Interviewer: The target is a protein tyrosine phosphatase from Rhodobacterales: MRVLTVCLGNICRSPAAEAALRALAPPGVTVDSAGTAGWHRGDPPYPPMVAAGTRRGLDLTALRARQFETRDFGRFDLILAMDRDNLATIEALRPAGNAVPVRLFLSALPEAGQDVPDPYYTRDFDGCLDLICTASRAWLPYLQHGLQQGR

The starting design is a 72-residue minibinder: MKLEHHFSKLIDVLDEMIERLGKKDPKRAEKVKKVRDKFKTANEGLHKGNKISESEFKEYQKEFDEIVEEVR

How does it sit?

Designer: Mainly with helices 1 and 3 against the target's aromatic residues Trp39, Tyr120 and Tyr121. The binder's His6 touches all three, with Leu3 and Phe57 also against Trp39 and Leu10 against both tyrosines. Its Asp65 hydrogen-bonds to target Tyr46 and Tyr120. The structures and binding effects here are all computed, not measured.

Interviewer: Each step changes the template, the best design so far. What does Lys2Tyr + Lys9Met do?

Designer: Lys2, in the opening loop, grazes target Trp39, and Lys9, on helix 1, lies against target Tyr121. The pair is predicted to impair binding severely. Tyr2 reaches target Leu8 and Met9 keeps Tyr121, but the binder's His6 loses Trp39, which may outweigh the added contact.

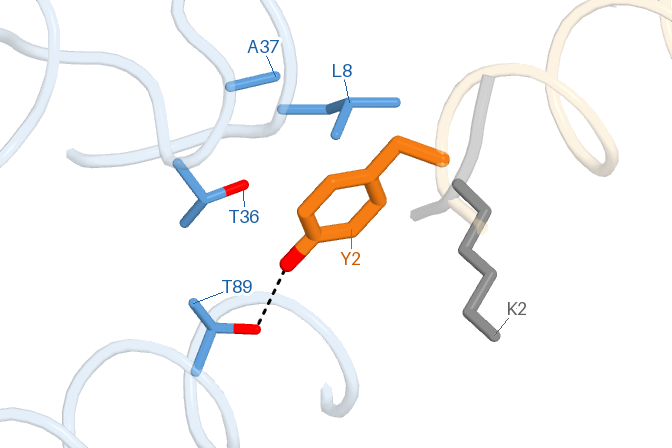
Lys2Tyr near target Leu8, Thr36, Ala37 and Thr89, with the old side chain gray, the new one orange and target residues blue. Here and below, any dashes link polar atoms that lie close in one sampled model; the description keeps to bonds found in a majority of the models.

Interviewer: And Phe64Leu + Val68Leu, on helix 3?

Designer: Phe64 rests on target Tyr120, while Val68 only brushes target Tyr46 and Arg123. This is expected to hurt. The leucines keep the same partners, so contacts explain little, though a flat ring at 64 may cover Tyr120 better.

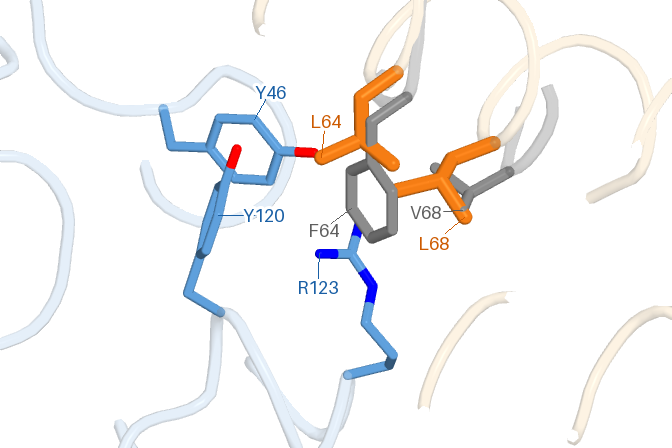
Phe64Leu + Val68Leu with target Tyr46, Tyr120 and Arg123.

Interviewer: What about Leu3Met + Leu10Tyr?

Designer: These helix 1 leucines meet the target's aromatics, Leu3 at Trp39 and Leu10 at Tyr120 and Tyr121. Replacing both is expected to hurt badly. The complex cannot be modelled reliably, so the new contacts are unknown. A tyrosine may be too bulky at 10.

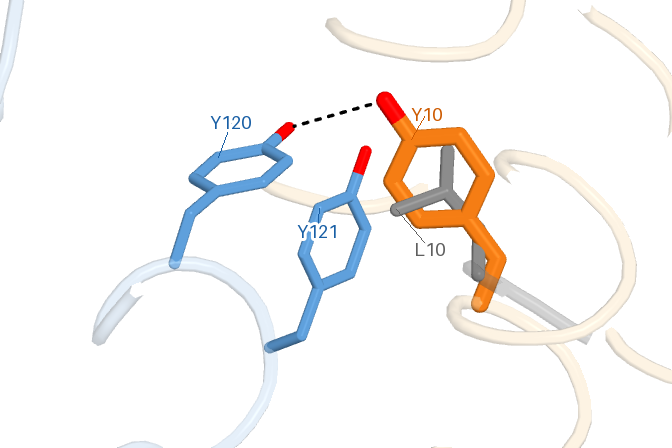
Leu10Tyr with target Tyr120 and Tyr121.

Interviewer: His5Lys + Phe64Trp?

Designer: His5, on helix 1, has no lasting target contact, and Phe64 lies on target Tyr120. Together the substitutions are predicted to improve binding, and this becomes the template. Lys5 forms a salt bridge with target Asp85, Trp64 stays on Tyr120, and the binder's Val68 settles against target Arg123. Meanwhile its Val13 leaves Arg123, and its Gln61 loosens from target His40 and loses a hydrogen bond to Tyr120. The charge pair, the broader ring or both could account for the gain.

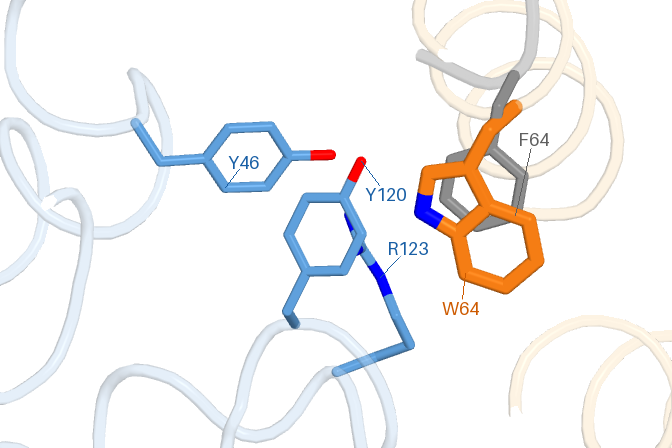
Phe64Trp with target Tyr46, Tyr120 and Arg123.

Interviewer: From that template, how does His6Phe + Trp64Phe fare?

Designer: His6 touches target Trp39, Tyr120 and Tyr121, hydrogen-bonding to the last, and Trp64 covers Tyr120. The change is predicted to impair binding greatly. Both phenylalanines keep their neighbors, but Phe6 cannot make the hydrogen bond, and the binder's Val68 leaves target Arg123. Hydrogen bonds from its Gln61 and Asp65 to Tyr120 return, apparently without compensating.

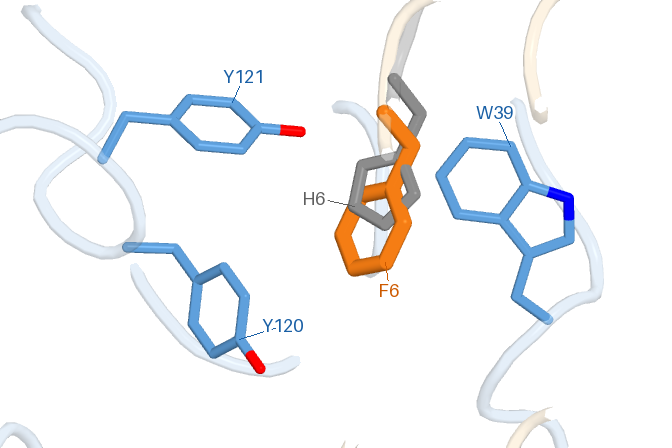
His6Phe with target Trp39, Tyr120 and Tyr121.

Interviewer: Leu10Phe + Asp65Leu?

Designer: Leu10 sits against target Tyr120 and Tyr121, while Asp65 touches and hydrogen-bonds to target Tyr46. These are expected to hurt a great deal, and no dependable binding arrangement emerges. A ring at 10 may crowd the tyrosines, and a leucine side chain at 65 cannot hydrogen-bond.

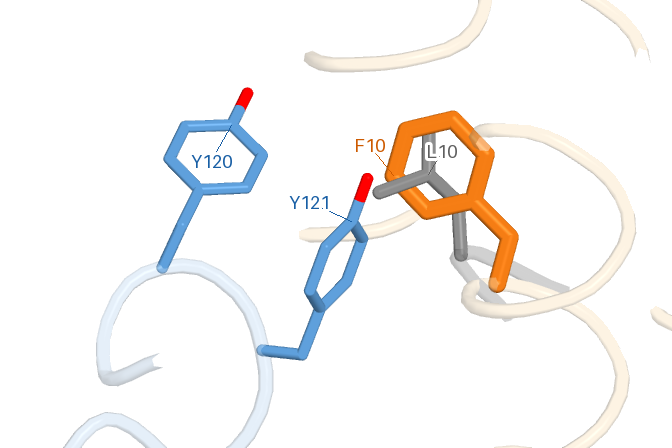
Leu10Phe with target Tyr120 and Tyr121.

Interviewer: What happens with His6Phe + Phe57Trp?

Designer: His6 spans the target's aromatic cluster, and Phe57, on helix 3, now contacts target Trp39 and His40. This step is predicted to impair binding sharply. Trp57 keeps both partners and the binder's Met1 reaches target Asp85, but Phe6 touches target Leu8 and Tyr120, giving up Trp39 and Tyr121. Both designs with Phe6 lose the hydrogen bond, suggesting that histidine's polar ring matters.

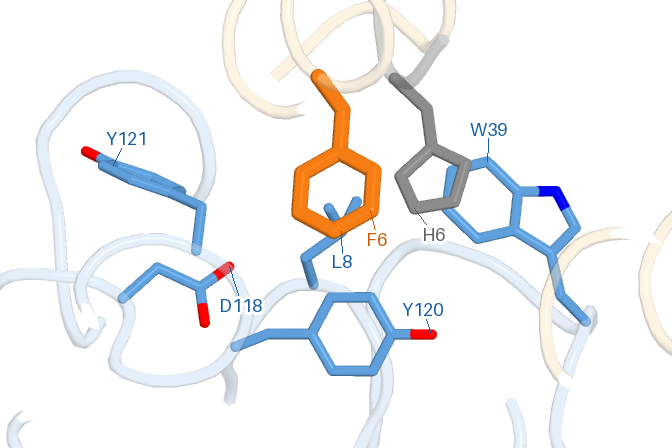
His6Phe with target Leu8, Trp39, Asp118, Tyr120 and Tyr121.

Interviewer: And Lys5Ile + Leu10Ser?

Designer: Lys5 pairs with target Asp85, and Leu10 contacts target Tyr120 and Tyr121. The substitutions are expected to hurt heavily. Ile5 finds no stable partner, and Ser10 only skims Tyr121. Losing the salt bridge and losing hydrophobic cover for the tyrosines probably both count.

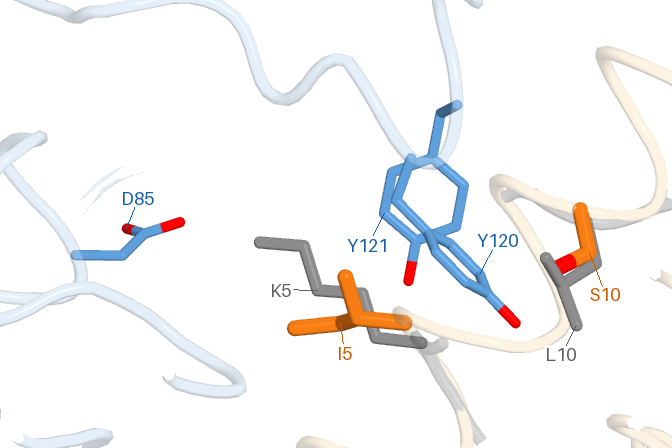
Lys5Ile + Leu10Ser with target Asp85, Tyr120 and Tyr121.

Interviewer: How about Leu3Asn + Gln61Leu?

Designer: Leu3 leans on target Trp39, while Gln61, on helix 3, lightly touches target His40, Asp43 and Tyr120. The pair is predicted to impair binding by a wide margin. Asn3 hydrogen-bonds to Trp39 and Leu61 moves against it. The binder's Lys2 bonds to the backbone of target Thr36, and its Glu54 reaches target Gly38 and Arg41. However, its Met1 loses target Leu8 and its Phe57 loses His40. I infer a shifted fit whose new contacts do not repay the old.

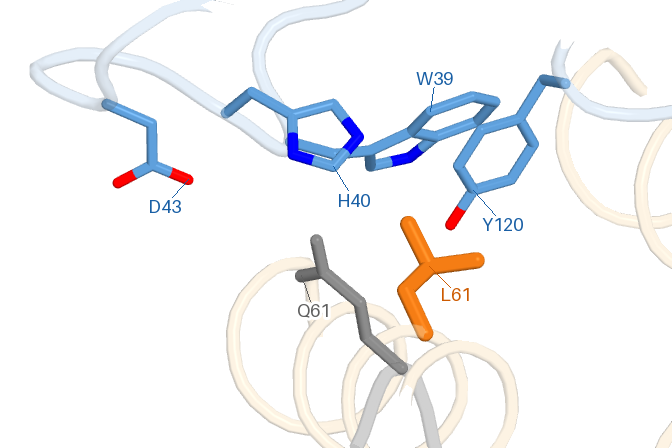
Gln61Leu with target Trp39, His40, Asp43 and Tyr120.

Interviewer: Lys5Leu + Asp65Lys?

Designer: Lys5 makes the salt bridge to target Asp85, and Asp65 the hydrogen bond to target Tyr46. Changing them is expected to hurt substantially. Both bonds vanish, a likely cause, although Lys65 still touches Tyr46. The binder's Val13 and Val68 also lose target Tyr121 and Arg123, respectively.

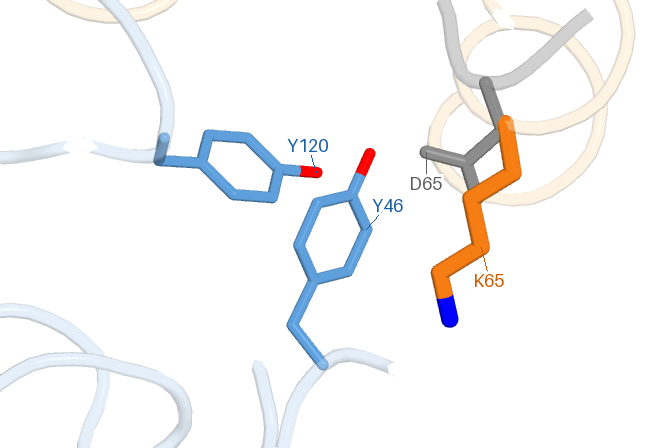
Asp65Lys with target Tyr46 and Tyr120.

Interviewer: What of Leu10Arg + Gln61Asn?

Designer: Leu10 bridges target Tyr120 and Tyr121, and Gln61 makes only glancing contacts. This is predicted to impair binding. Arg10 touches and hydrogen-bonds to Tyr120 but gives up Tyr121. Asn61 stays marginal, and the binder's Phe57 loses target His40. Leucine's compact, nonpolar shape seems to suit position 10 better than the larger, smaller or charged alternatives, though none is tested alone.

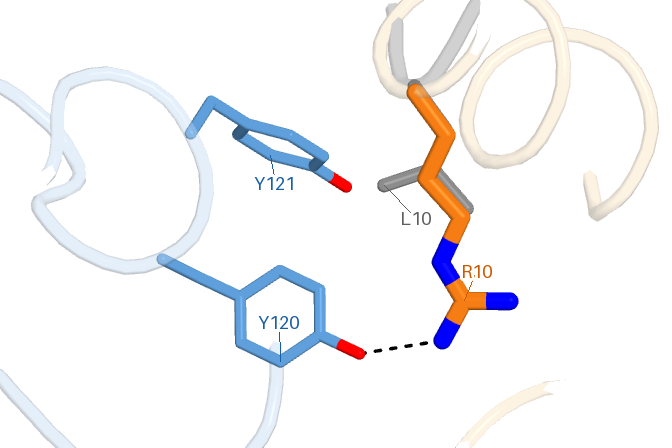
Leu10Arg with target Tyr120 and Tyr121.

Interviewer: Lys9Phe + Phe57Leu?

Designer: Lys9 lies along target Tyr121, and Phe57 against target Trp39 and His40. The step is expected to hurt severely. The modelled placement is too uncertain to read contacts from, so I cannot say whether adding one ring or removing the other matters more.

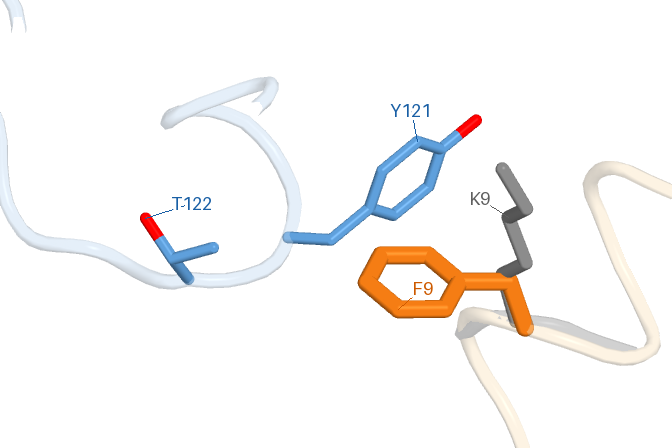
Lys9Phe, with the variant laid onto the earlier design's pose, beside target Tyr121 and Thr122.

Interviewer: And Val13Ala + Gln61Ala?

Designer: Val13, on helix 1, contacts target Tyr121, and Gln61 brushes target His40, Asp43 and Tyr120. The pair is expected to help, and it becomes the template. Ala13 just reaches Tyr121, and Ala61 just reaches Tyr120. The binder's Trp64 gains a hydrogen bond to the backbone of Tyr120, while its Lys58 loses a salt bridge to Asp43. Smaller side chains may let Trp64 settle in, and alanine also favors helices, but neither substitution can be credited separately.

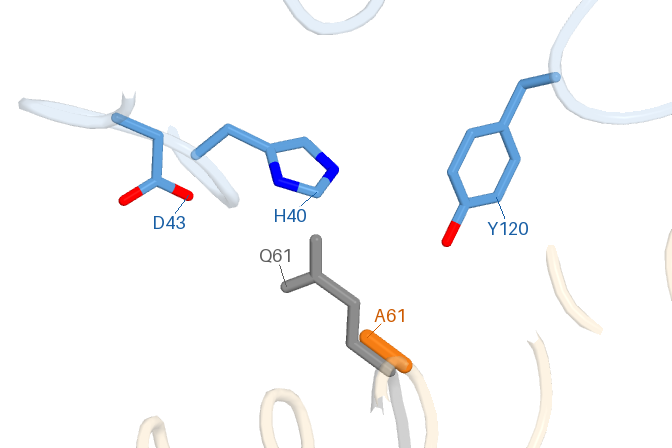
Gln61Ala with target His40, Asp43 and Tyr120.

Interviewer: On this template, what does Phe57Ala + Asp65Asn do?

Designer: Phe57 covers target Trp39 and His40, and Asp65 bonds to target Tyr46. The change is predicted to impair binding strongly. Asn65 preserves that bond, but Ala57 falls out of contact and the binder's Trp64 loses its bond to the target backbone. The missing ring is the likelier cause, though the lost charge could contribute.

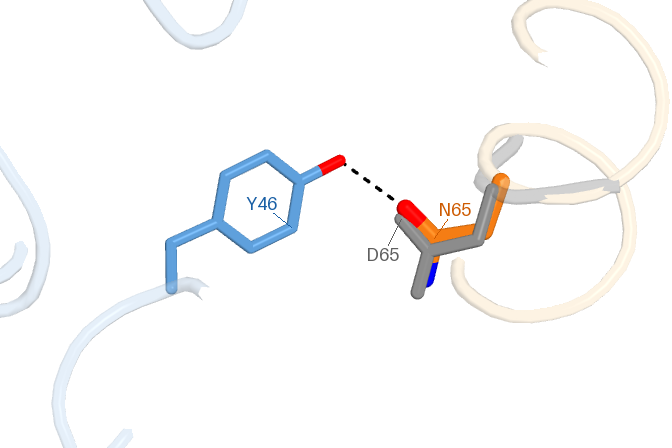
Asp65Asn with target Tyr46.

Interviewer: Lys2Arg + His6Asn?

Designer: Lys2 grazes target Trp39, while His6 contacts it and target Tyr120 and Tyr121. These are expected to hurt considerably. Arg2 remains peripheral, and the binder's Lys58 regains target Asp43. Asn6 keeps Trp39 and the hydrogen bond to Tyr121, but no longer lies snugly against either tyrosine. Taken with Phe6, this suggests the position needs both a ring and a hydrogen bond.

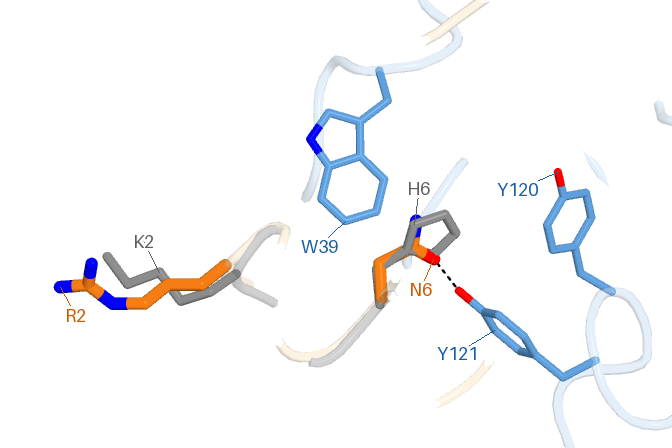
Lys2Arg + His6Asn with target Trp39, Tyr120 and Tyr121.

Interviewer: How does Leu3Arg + Trp64Tyr come out?

Designer: Leu3 rests on target Trp39, and Trp64 lies on target Tyr120, bonding to its backbone. This pair is predicted to impair binding. Tyr64 keeps both interactions, and the binder's Ala13 and Asp65 gain contact with target Tyr121 and a hydrogen bond to Tyr120, respectively. But Arg3 hardly reaches Trp39, and the binder's Phe57 loses target His40. Poorer cover around Trp39 may be responsible, or the smaller ring at 64.

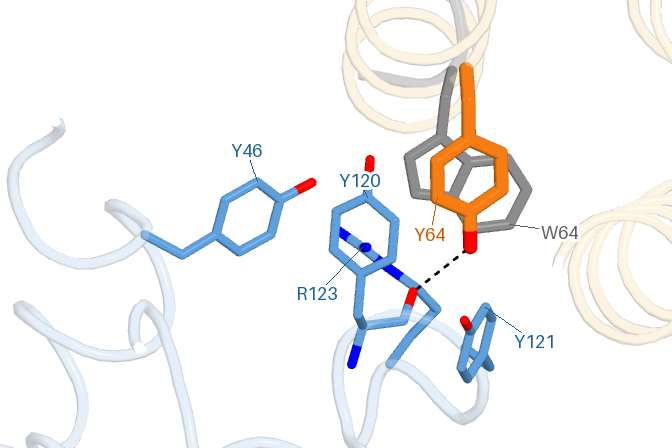
Trp64Tyr with target Tyr46, Tyr120, Tyr121 and Arg123.

Interviewer: And Lys23Asp + Glu63Thr?

Designer: Neither Lys23, in a loop, nor Glu63, on helix 3, has a consistent target contact. Binding is predicted to stay about the same, so the template stands. The replacements do not engage the target either, which probably explains it.

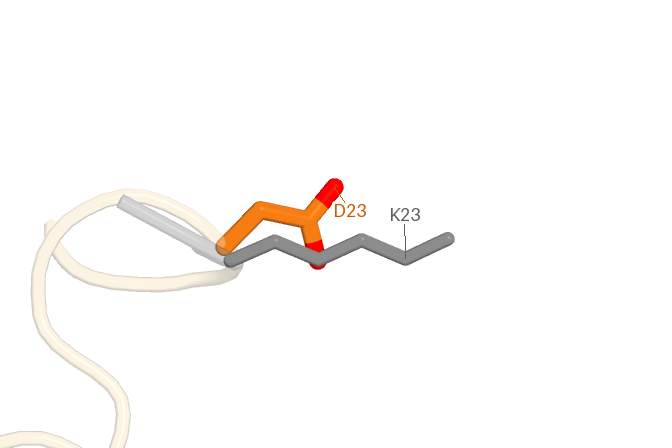
Lys23Asp, with no target residue close enough to be drawn.

Interviewer: Which design is best overall?

Designer: The one carrying His5Lys + Val13Ala + Gln61Ala + Phe64Trp. It is predicted to bind far better than the start, with a confidently modelled interface.

Its sequence is: MKLEKHFSKLIDALDEMIERLGKKDPKRAEKVKKVRDKFKTANEGLHKGNKISESEFKEYAKEWDEIVEEVR

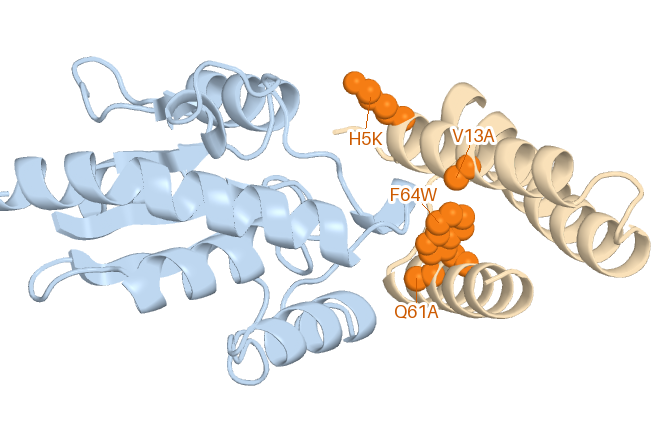
The whole final complex, with the target pale blue, the binder pale orange and side chains that differ from the start as orange spheres.

Interviewer: What does this target want from a binder?

Designer: The predictions favor close cover of its aromatic cluster. On helix 1, that means leucine at 3 against target Trp39, leucine at 10 against target Tyr120 and Tyr121, and histidine at 6 touching all three while hydrogen-bonding to Tyr121. Lysine at 9 lies along Tyr121, and lysine at 5 pairs with target Asp85.

On helix 3, they favor phenylalanine at 57 against target Trp39 and His40, tryptophan at 64 covering Tyr120 and bonding to its backbone, aspartate at 65 for target Tyr46, and valine at 68 beside target Arg123. Alanines at 13 and 61 do well together.

Because the substitutions come in pairs, these single-position preferences are inferences. The predictions argue against large or polar replacements for the leucines, a smaller side chain at 57, and nonpolar residues at 5, 6 or 65, where salt bridges or hydrogen bonds form.